# Mutating a minibinder against a Paenibacillus phosphatase

The target is a PPM-type phosphatase domain-containing protein from Paenibacillus.

Target sequence: MESLSRCRVEKYTLQGDGEWNEDVLVVNEPAAIYGVVDGATSLSPYRNPEGFTGGYLAARLAADCFGEPGGLSLDNRAVRSNERLRQAMVSEGVDVLDASALWSAAYAVVAVREYSIDYVQSGDCMLLCRYKDGTVRALTHTQVAHIDQKTLDRMAELRESGVEEPAELRRLLMPLLRDNRSKANTLEGYGVMNGSADFSLFLEKGTFNRANVESLYLLTDGIYSGAESWTSLFTAIDAQGLKGYADELYAAEQEDARLQATLRLKVSDDKTGLVLRFA

Starting binder: GRDRDRDRDREERRRRRRQLRRMRRRLRNLLAESEDEEEREEYWELYNLVRRLLRLRLFGEGNNERDDEAFEMLRKIIQELLEEHREREES

Predicted structure:
């Protein structure tokens, strides 16, 4: 079968120190759909009989929908995955009206067309584009950037009001953090795939043309977190490949934990990336 | 001169990112070990806040002075939280 995308796919996933790899790669060659999914660390301590977390289950439900055969569009696959997540939570007895009980996943997924690329994004997985002239563009953003600003402003307010005791700062900050979480899938907040009926209204999606595109990077937080810049990150990935970069990052994290005498702690997060390179 | 100042600033930012990553690790482990609903909520919220601070520079939203202040506040909060947890385990 001939792929209409005409691109080379590089992919890698590395389980961190948790019991399960809660990241999932999406590779649907017939539909030319590619992406990464990251099961979010849950507030709920839920585990099913096999020991799987809500984030693990959410990530697999999303990946399954993007991986199904047929011509369903990316955005409809995202909506379907959210509907199945809601159904799975209900069947497991989760109170879906309790925001603290919900499972969720982040993802960045593309469909490569002849002249364009469609995308969907949830949470903090990122889609970034590098052009042939070396220019790098982040085509998605974290949907919580304005929430981060509110949190920083509140921290500054507490400091300016003279609150210095750490326990008091913590107590006064928590209501804002809780309020920010309650705004998921509302105009005041951000979009997240968590089974909410309103998710489809806040799904981040779009289309951009392929002119002068050299490569696309689809990355989970475990790959890009703490990087100094997108440019330096992509330079490092290109020099070493996804596997080389991820393995080196993992090794550095483990060595830091050894030097801090904290090897008993779970050190490294799951790390997943996918790079599409065009001729 | 100016090159030394730039190198010192970069070195300090790298140190702070390392400290943020260590705080993220410790909060994640506290969350995994905790069964108390109130403790879990606090660890979870702080864990995600640290993750977002690690990303600020990548999205062009960081302010070096504001980031420094937020880092110091979080460092103190997390240090006290870790001490509280240690004390509970010893009792």
């Amino acid at each position: 079968m001939e792929s209409l995308s005409r691109c080379r796919v590089e992919k890698y996933t590395l389980q961190g120190d948790g019991e399960w790899n809660e990241d999932v790669l999406v590779v649907n060659e017939p539909a030319a759909i590619y992406g990464v999914v990251d099961g979010a660390t849950s507030l709920s301590p839920y585990r099913n009989p096999e020991g799987f977390t809500g984030g693990y289950l959410a990530a697999r439900l999303a990946a399954d929908c993007f991986g199904e055969p047929g011509g369903l569009s990316l955005d409809n696959r995202a909506v379907r995955s959210n509907e199945r997540l809601r159904q799975a939570m209900v069947s497991e007895g989760v109170d879906v009206l309790d925001a603290s009980a919900l499972w969720s996943a982040a993802y960045a997924v593309v469909a490569v067309r002849e002249y364009s690329i469609d995308y969907v994004q949830s949470g903090d997985c990122m889609l970034l584009c590098r052009y042939k002239d070396g220019t790098v563009r982040a085509l998605t953003h974290t949907q919580v950037a304005h929430i981060d600003q509110k949190t920083l402003d509140r921290m500054a307010e507490l400091r300016e009001s003279g609150v210095e005791e750490p326990a008091e700062l913590r107590r006064l900050l928590m209501p804002l953090l809780r309020d920010n979480r309650s705004k998921a899938n509302t105009l005041e907040g951000y979009g997240v795939m968590n089974g909410s009926a309103d998710f489809s209204l806040f799904l981040e999606k779009g289309t951009f043309n392929r002119a002068n595109v050299e490569s696309l990077y689809l990355l989970t937080d475990g790959i890009y977190s703490g990087a100094e810049s997108w440019t330096s990150l992509f330079t490092a990935i290109d020099a070493q490949g996804l596997k080389g970069y991820a393995d080196e990052l993992y090794a550095a994290e483990q060595e830091d934990a050894r030097l801090q005498a904290t090897l008993r702690l779970k050190v490294s997060d799951d790390k997943t990336g996918l790079v599409l390179r065009f001729a | 001169g100016r090159d030394r100042d730039r190198d010192r600033d970069r070195e300090e930012r790298r140190r702070r990112r390392r400290q943020l990553r260590r705080m993220r690790r410790r909060l994640r482990n506290l969350l995994a070990e905790s069964e108390d609903e109130e403790e879990r909520e606090e660890y979870w919220e702080l864990y995600n806040l640290v993750r977002r601070l690690l990303r600020l520079r990548l999205f062009g939203e960081g302010n070096n002075e504001r980031d420094d202040e937020a880092f110091e506040m979080l460092r103190k909060i997390i240090q006290e939280l870790l001490e509280e947890h240690r004390e509970r385990e010893e009792s």

All structures and binding changes here are computed predictions, not measurements.

Trial 1. What do R24Y, N29D, R40F and A70K do to the starting binder? Result: the mutant scores far below it. Y24 loses the hydrogen bond to target S225, while D29 and F40 give up bonds to the backbone of target loops. These losses may outweigh K70's new salt bridge with target D153.

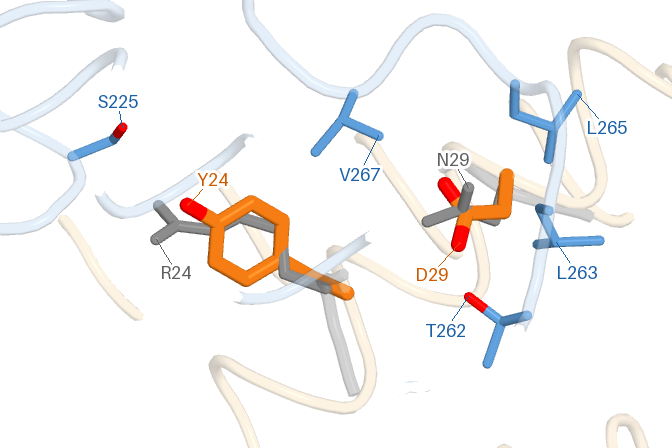
N29D and R24Y near target S225, L263 and L265, with the old binder laid onto the new pose, old side chains gray, new ones orange and target residues blue. Dashes in these pictures mark polar contacts in a single prediction; the description keeps to bonds found in a majority of the models.

Trial 2. How does the binder fare with E41R, E45D, R55E and A70K? Result: it is a poorer predicted binder. E41 pairs with target R178 and R181, and R55 with target D124. Reversing them puts R41 beside target R181 and E55 beside target D124 and D221, so charge repulsion is a likely cause.

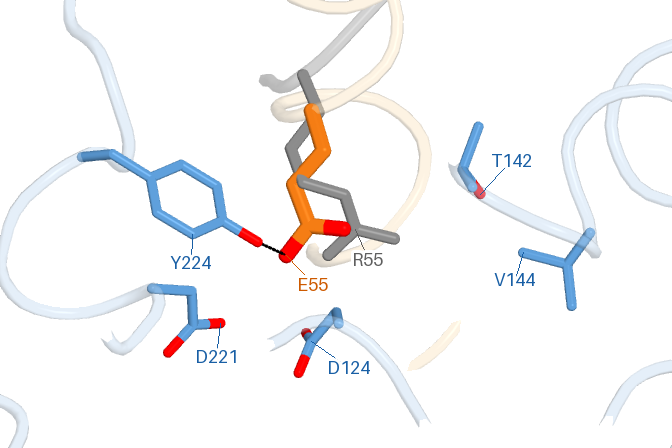
R55E beside target D124, D221 and Y224.

Trial 3. What about R17S, R28I, W44F and L46E? Result: the modelled interface deteriorates sharply. S17 cannot keep the salt bridge to target E228. I28 and F44 lack side-chain hydrogen-bond donors, and their respective links to the target backbone at V267 and T41 disappear. Any of these losses could contribute.

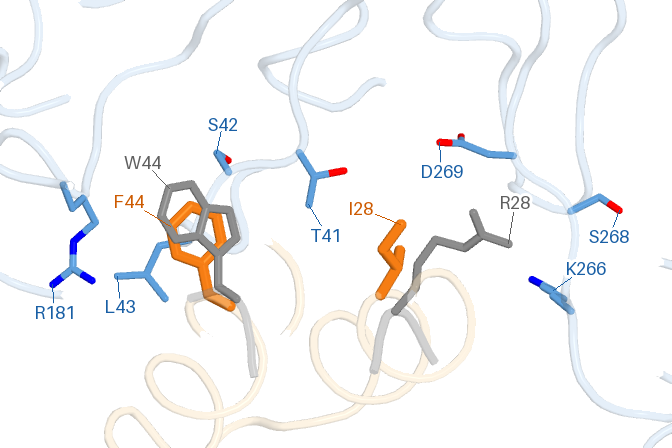
W44F and R28I with target T41, L43, R181 and D269.

Trial 4. What comes of E45L, R52M and L58F? Result: the set is predicted to improve binding and gives the new working design. L45 and M52 trade salt bridges for nonpolar contact, L45 against target M174 and L177, M52 against target T151 and L152. F58 stays among target Y224, A227 and W230 and also reaches L128 and L233. Fuller hydrophobic packing plausibly helps, though no mutation can be credited alone.

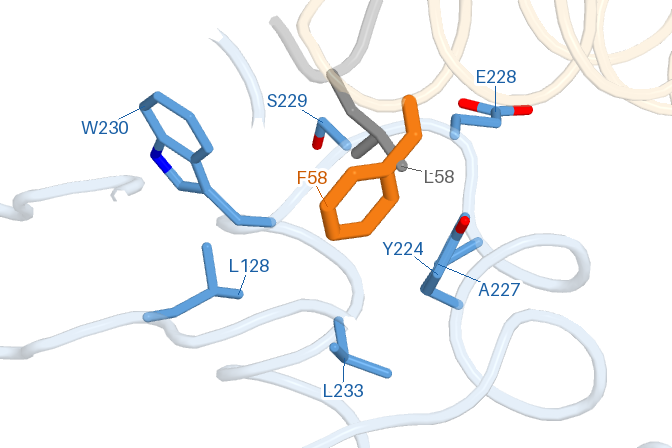
L58F among target L128, Y224, W230 and L233.

Trial 5. How do R22T, L46Y and R51K affect the working design? Result: together they are predicted to be harmful. T22 loses the salt bridge to target D256, and K51 only grazes the arginine's partners, target D124 and D221. Y46 swaps contact with target M174 for a bond to the backbone of P166, perhaps too little compensation.

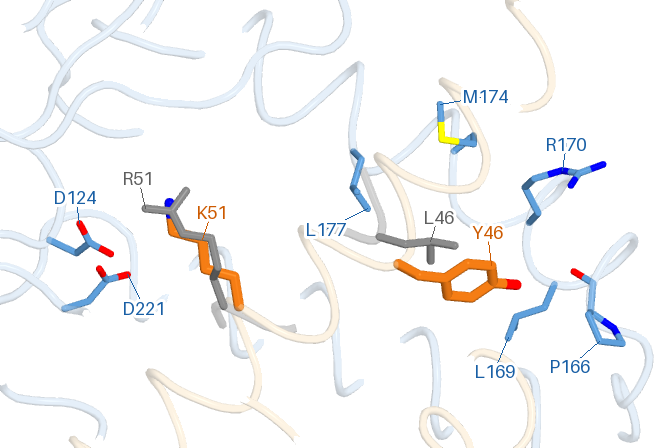
L46Y and R51K with target D124, P166, M174 and D221.

Trial 6. And R51K with L54I, L56I and E69N? Result: this version scores above the working design and replaces it. K51 now holds a salt bridge to target D124, I54 adds contact with target Y224, and I56 with target D148. N69 stays against target R159 without the salt bridge. The branched isoleucines may fit more snugly, but their effect is not isolated.

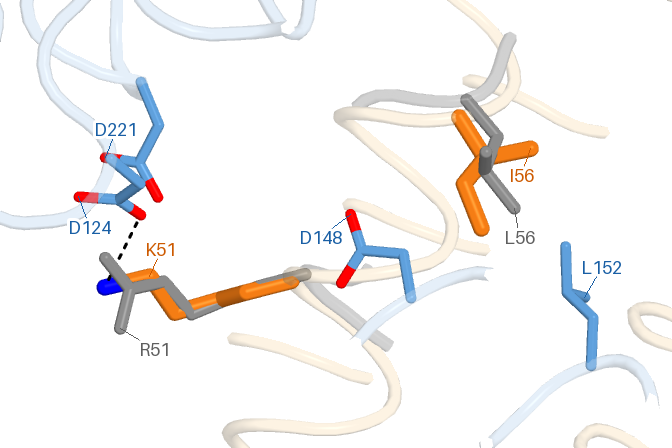
R51K and L56I with target D124, D148, L152 and D221.

Trial 7. What happens with R40H, H85F and R86A? Result: they are predicted to impair binding severely. The shorter H40 keeps a hydrogen bond to the target backbone at L43 but loses the one at S44. Binder positions 85 and 86 make no lasting target contact either way, so the local contacts hardly explain so large a drop.

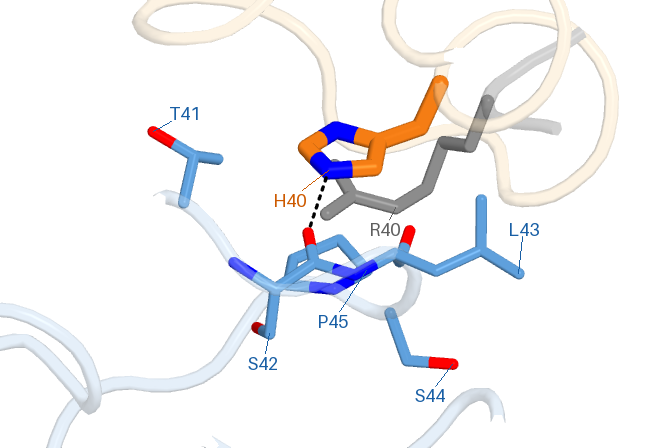
R40H beside target L43, S44 and P45.

Trial 8. Where do R22K, R24Y, E41A and K51R lead? Result: to a much poorer predicted binder. Y24 still hydrogen-bonds to target D221 and D269 but cannot balance their charge, and A41 forfeits the salt bridges to target R178 and R181. K22 and R51 keep their acidic partners, which casts suspicion on the two neutralizing mutations.

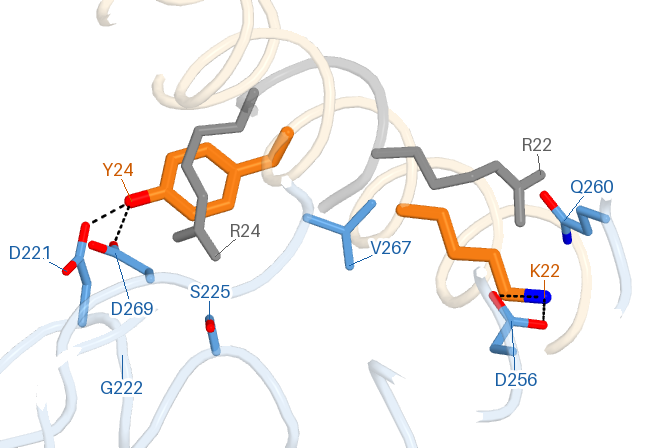
R24Y and R22K with target D221, D256 and D269.

Trial 9. What is the effect of R14I, R24K and R40H? Result: the mutant scores below the working design. Binder position 14 has no stable partner before or after. K24 preserves the salt bridges but not arginine's hydrogen bonds to target S225 and the D221 backbone, and H40 again misses target S44. Sparser hydrogen bonding may be responsible.

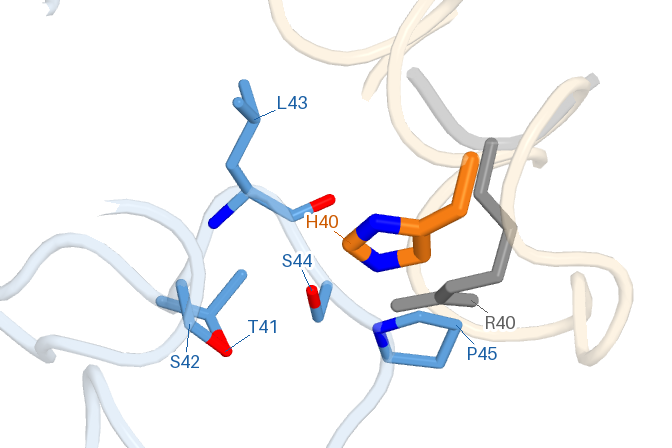
R40H alongside target residues T41 to P45.

Trial 10. How about R21E, A70I and L74N? Result: the modelled interface deteriorates. R21 pairs with target E253, which glutamate cannot do. I70 loses contact with target M155, while the polar N74 settles against target L152 and M155. The binder also shifts on the target, making the cause hard to assign.

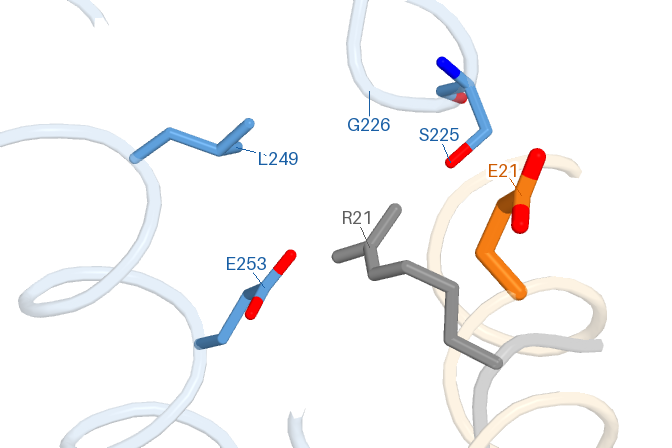
R21E near target S225 and E253.

Trial 11. What follows from R24H, N29Q and I56M? Result: the combination is predicted to impair binding. Histidine, shorter than arginine and usually neutral, scarcely reaches target D221 and D269, and M56 loses contact with target D148. Q29's new bond to the backbone of target R264 apparently does not make up for this.

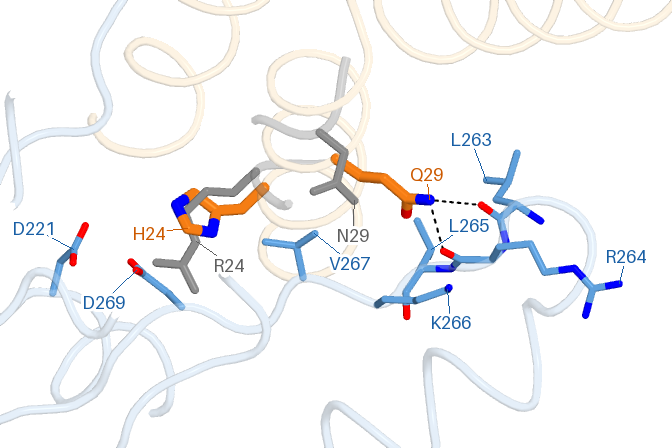
R24H and N29Q with target D221, R264, V267 and D269.

Trial 12. How do R21M, F58L and E80L compare? Result: they make a poorer predicted binder. M21 and L80 still touch the target but give up salt bridges to its E253 and R170, respectively. L58 falls short of target M126, L128 and L233. Lost charge pairing, shallower packing or both could be at work.

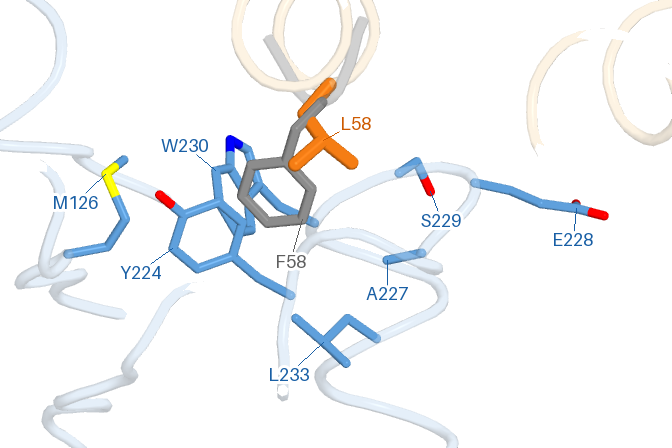
F58L among target M126, Y224, W230 and L233.

Trial 13. What do R17Y, R40E, Y47F and F58I bring? Result: this set is predicted to be harmful. Y17 exchanges its salt bridge with target E228 for backbone hydrogen bonds. E40 loses the bonds to target L43 and S44, F47 lacks the hydroxyl for target T41, and I58 no longer reaches target W230. The cost may be shared among them.

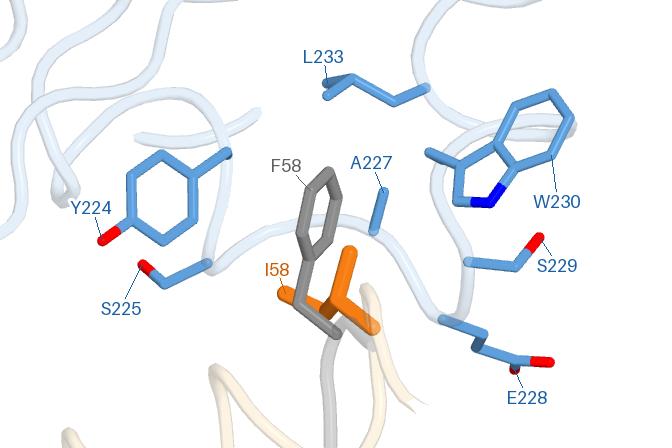
F58I with target Y224, S225, S229 and W230.

Trial 14. What if the mutations are R55K, R57K, F58Y and K76M? Result: the variant scores below the working design. K55 switches from target D148 to D124, while little changes at binder positions 57 and 76. Y58 merely skims target A227 to S229, possibly because its hydroxyl is costly to bury in phenylalanine's nonpolar pocket.

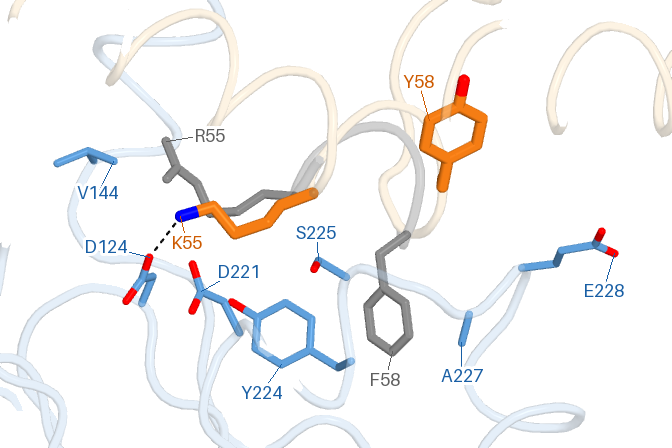
F58Y and R55K with target D124, Y224, A227 and E228.

Trial 15. How does F58L do alongside R28K and K76A? Result: the trio is predicted to be harmless, scoring about level, and is not carried forward. K28 loses the salt bridges to target E22 and D269, and A76 still touches target P166. L58 packs less deeply but gains a backbone hydrogen bond to target W230, which may compensate. Leucine therefore need not be the culprit in trial 12.

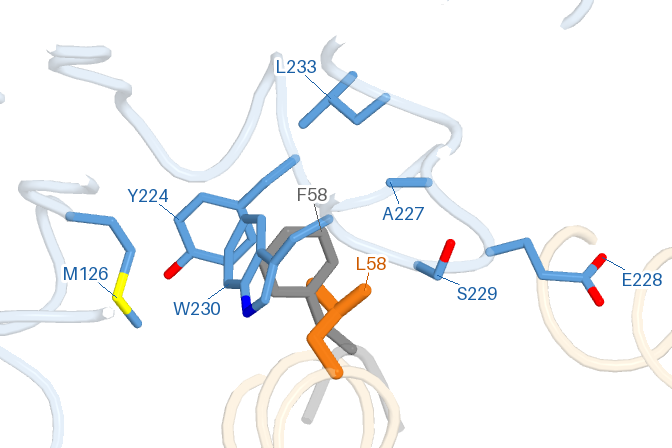
F58L with target Y224, A227, S229 and W230.

Trial 16. What do R24L, R26I and F59Y change? Result: predicted binding is about the same, and the working design stays. L24 abandons target D221, S225 and D269, while I26 brushes target L265. Y59 leaves target M126 and W230 and hydrogen-bonds to D148. That bond might offset the losses; either way, R24 appears replaceable in this combination.

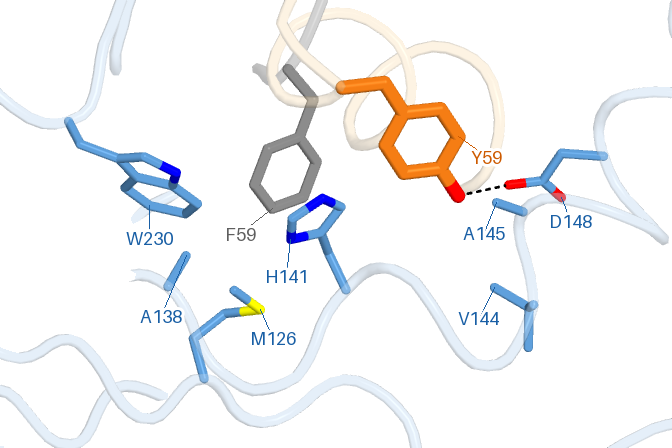
F59Y among target M126, H141, D148 and W230.

Trial 17. What is the outcome of R25Y, F58R and L81D? Result: the modelled interface deteriorates. Y25 trades a salt bridge with target D269 for a bond to the D17 backbone, and D81 pairs with target R170. R58 loses the pocket contacts, probably because a charged side chain is ill suited to that hydrophobic site.

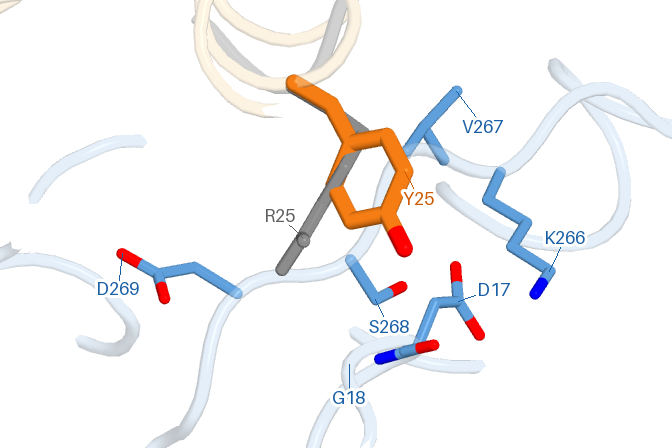
R25Y near target D17, K266, V267 and D269.

The best design is the one from trial 6, carrying E45L, R51K, R52M, L54I, L56I, L58F and E69N. It scores far above the start, and its interface is confidently predicted.

Final binder: GRDRDRDRDREERRRRRRQLRRMRRRLRNLLAESEDEEEREEYWLLYNLVKMLIRIRFFGEGNNERDDNAFEMLRKIIQELLEEHREREES

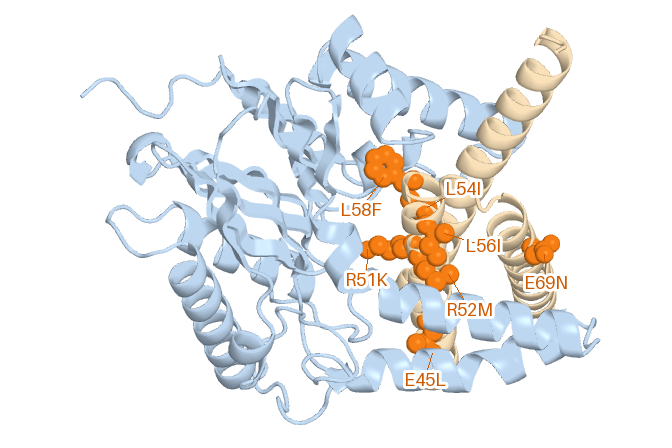
The final complex, with the target pale blue, the binder pale orange and the mutated side chains as orange spheres.

What does this target want? With the caveat that every mutation comes in a group, the predictions favor nonpolar packing along the binder's second helix: L45 against target M174 and L177, M52 and I56 against target L152, and I54 against target Y224. Binder F58 fills the pocket lined by target L128, W230 and L233. Leucine can be tolerated there, whereas isoleucine, tyrosine and arginine appear only in poorer predicted binders.

Around this core, the predictions favor complementary charge and hydrogen bonds. Binder R21, R22, R24 and R25 face target D221, E253, D256 and D269, binder K51 meets target D124, and binder E41 pairs with target R178 and R181. Binder R40, W44 and Y47 bond to the target's T41–S44 loop. There is some latitude at binder positions 24, 28 and 59, but the predictions argue against reversing the charges at 21, 41 or 55, replacing R40, or stripping the hydrogen-bonding groups from W44 and Y47.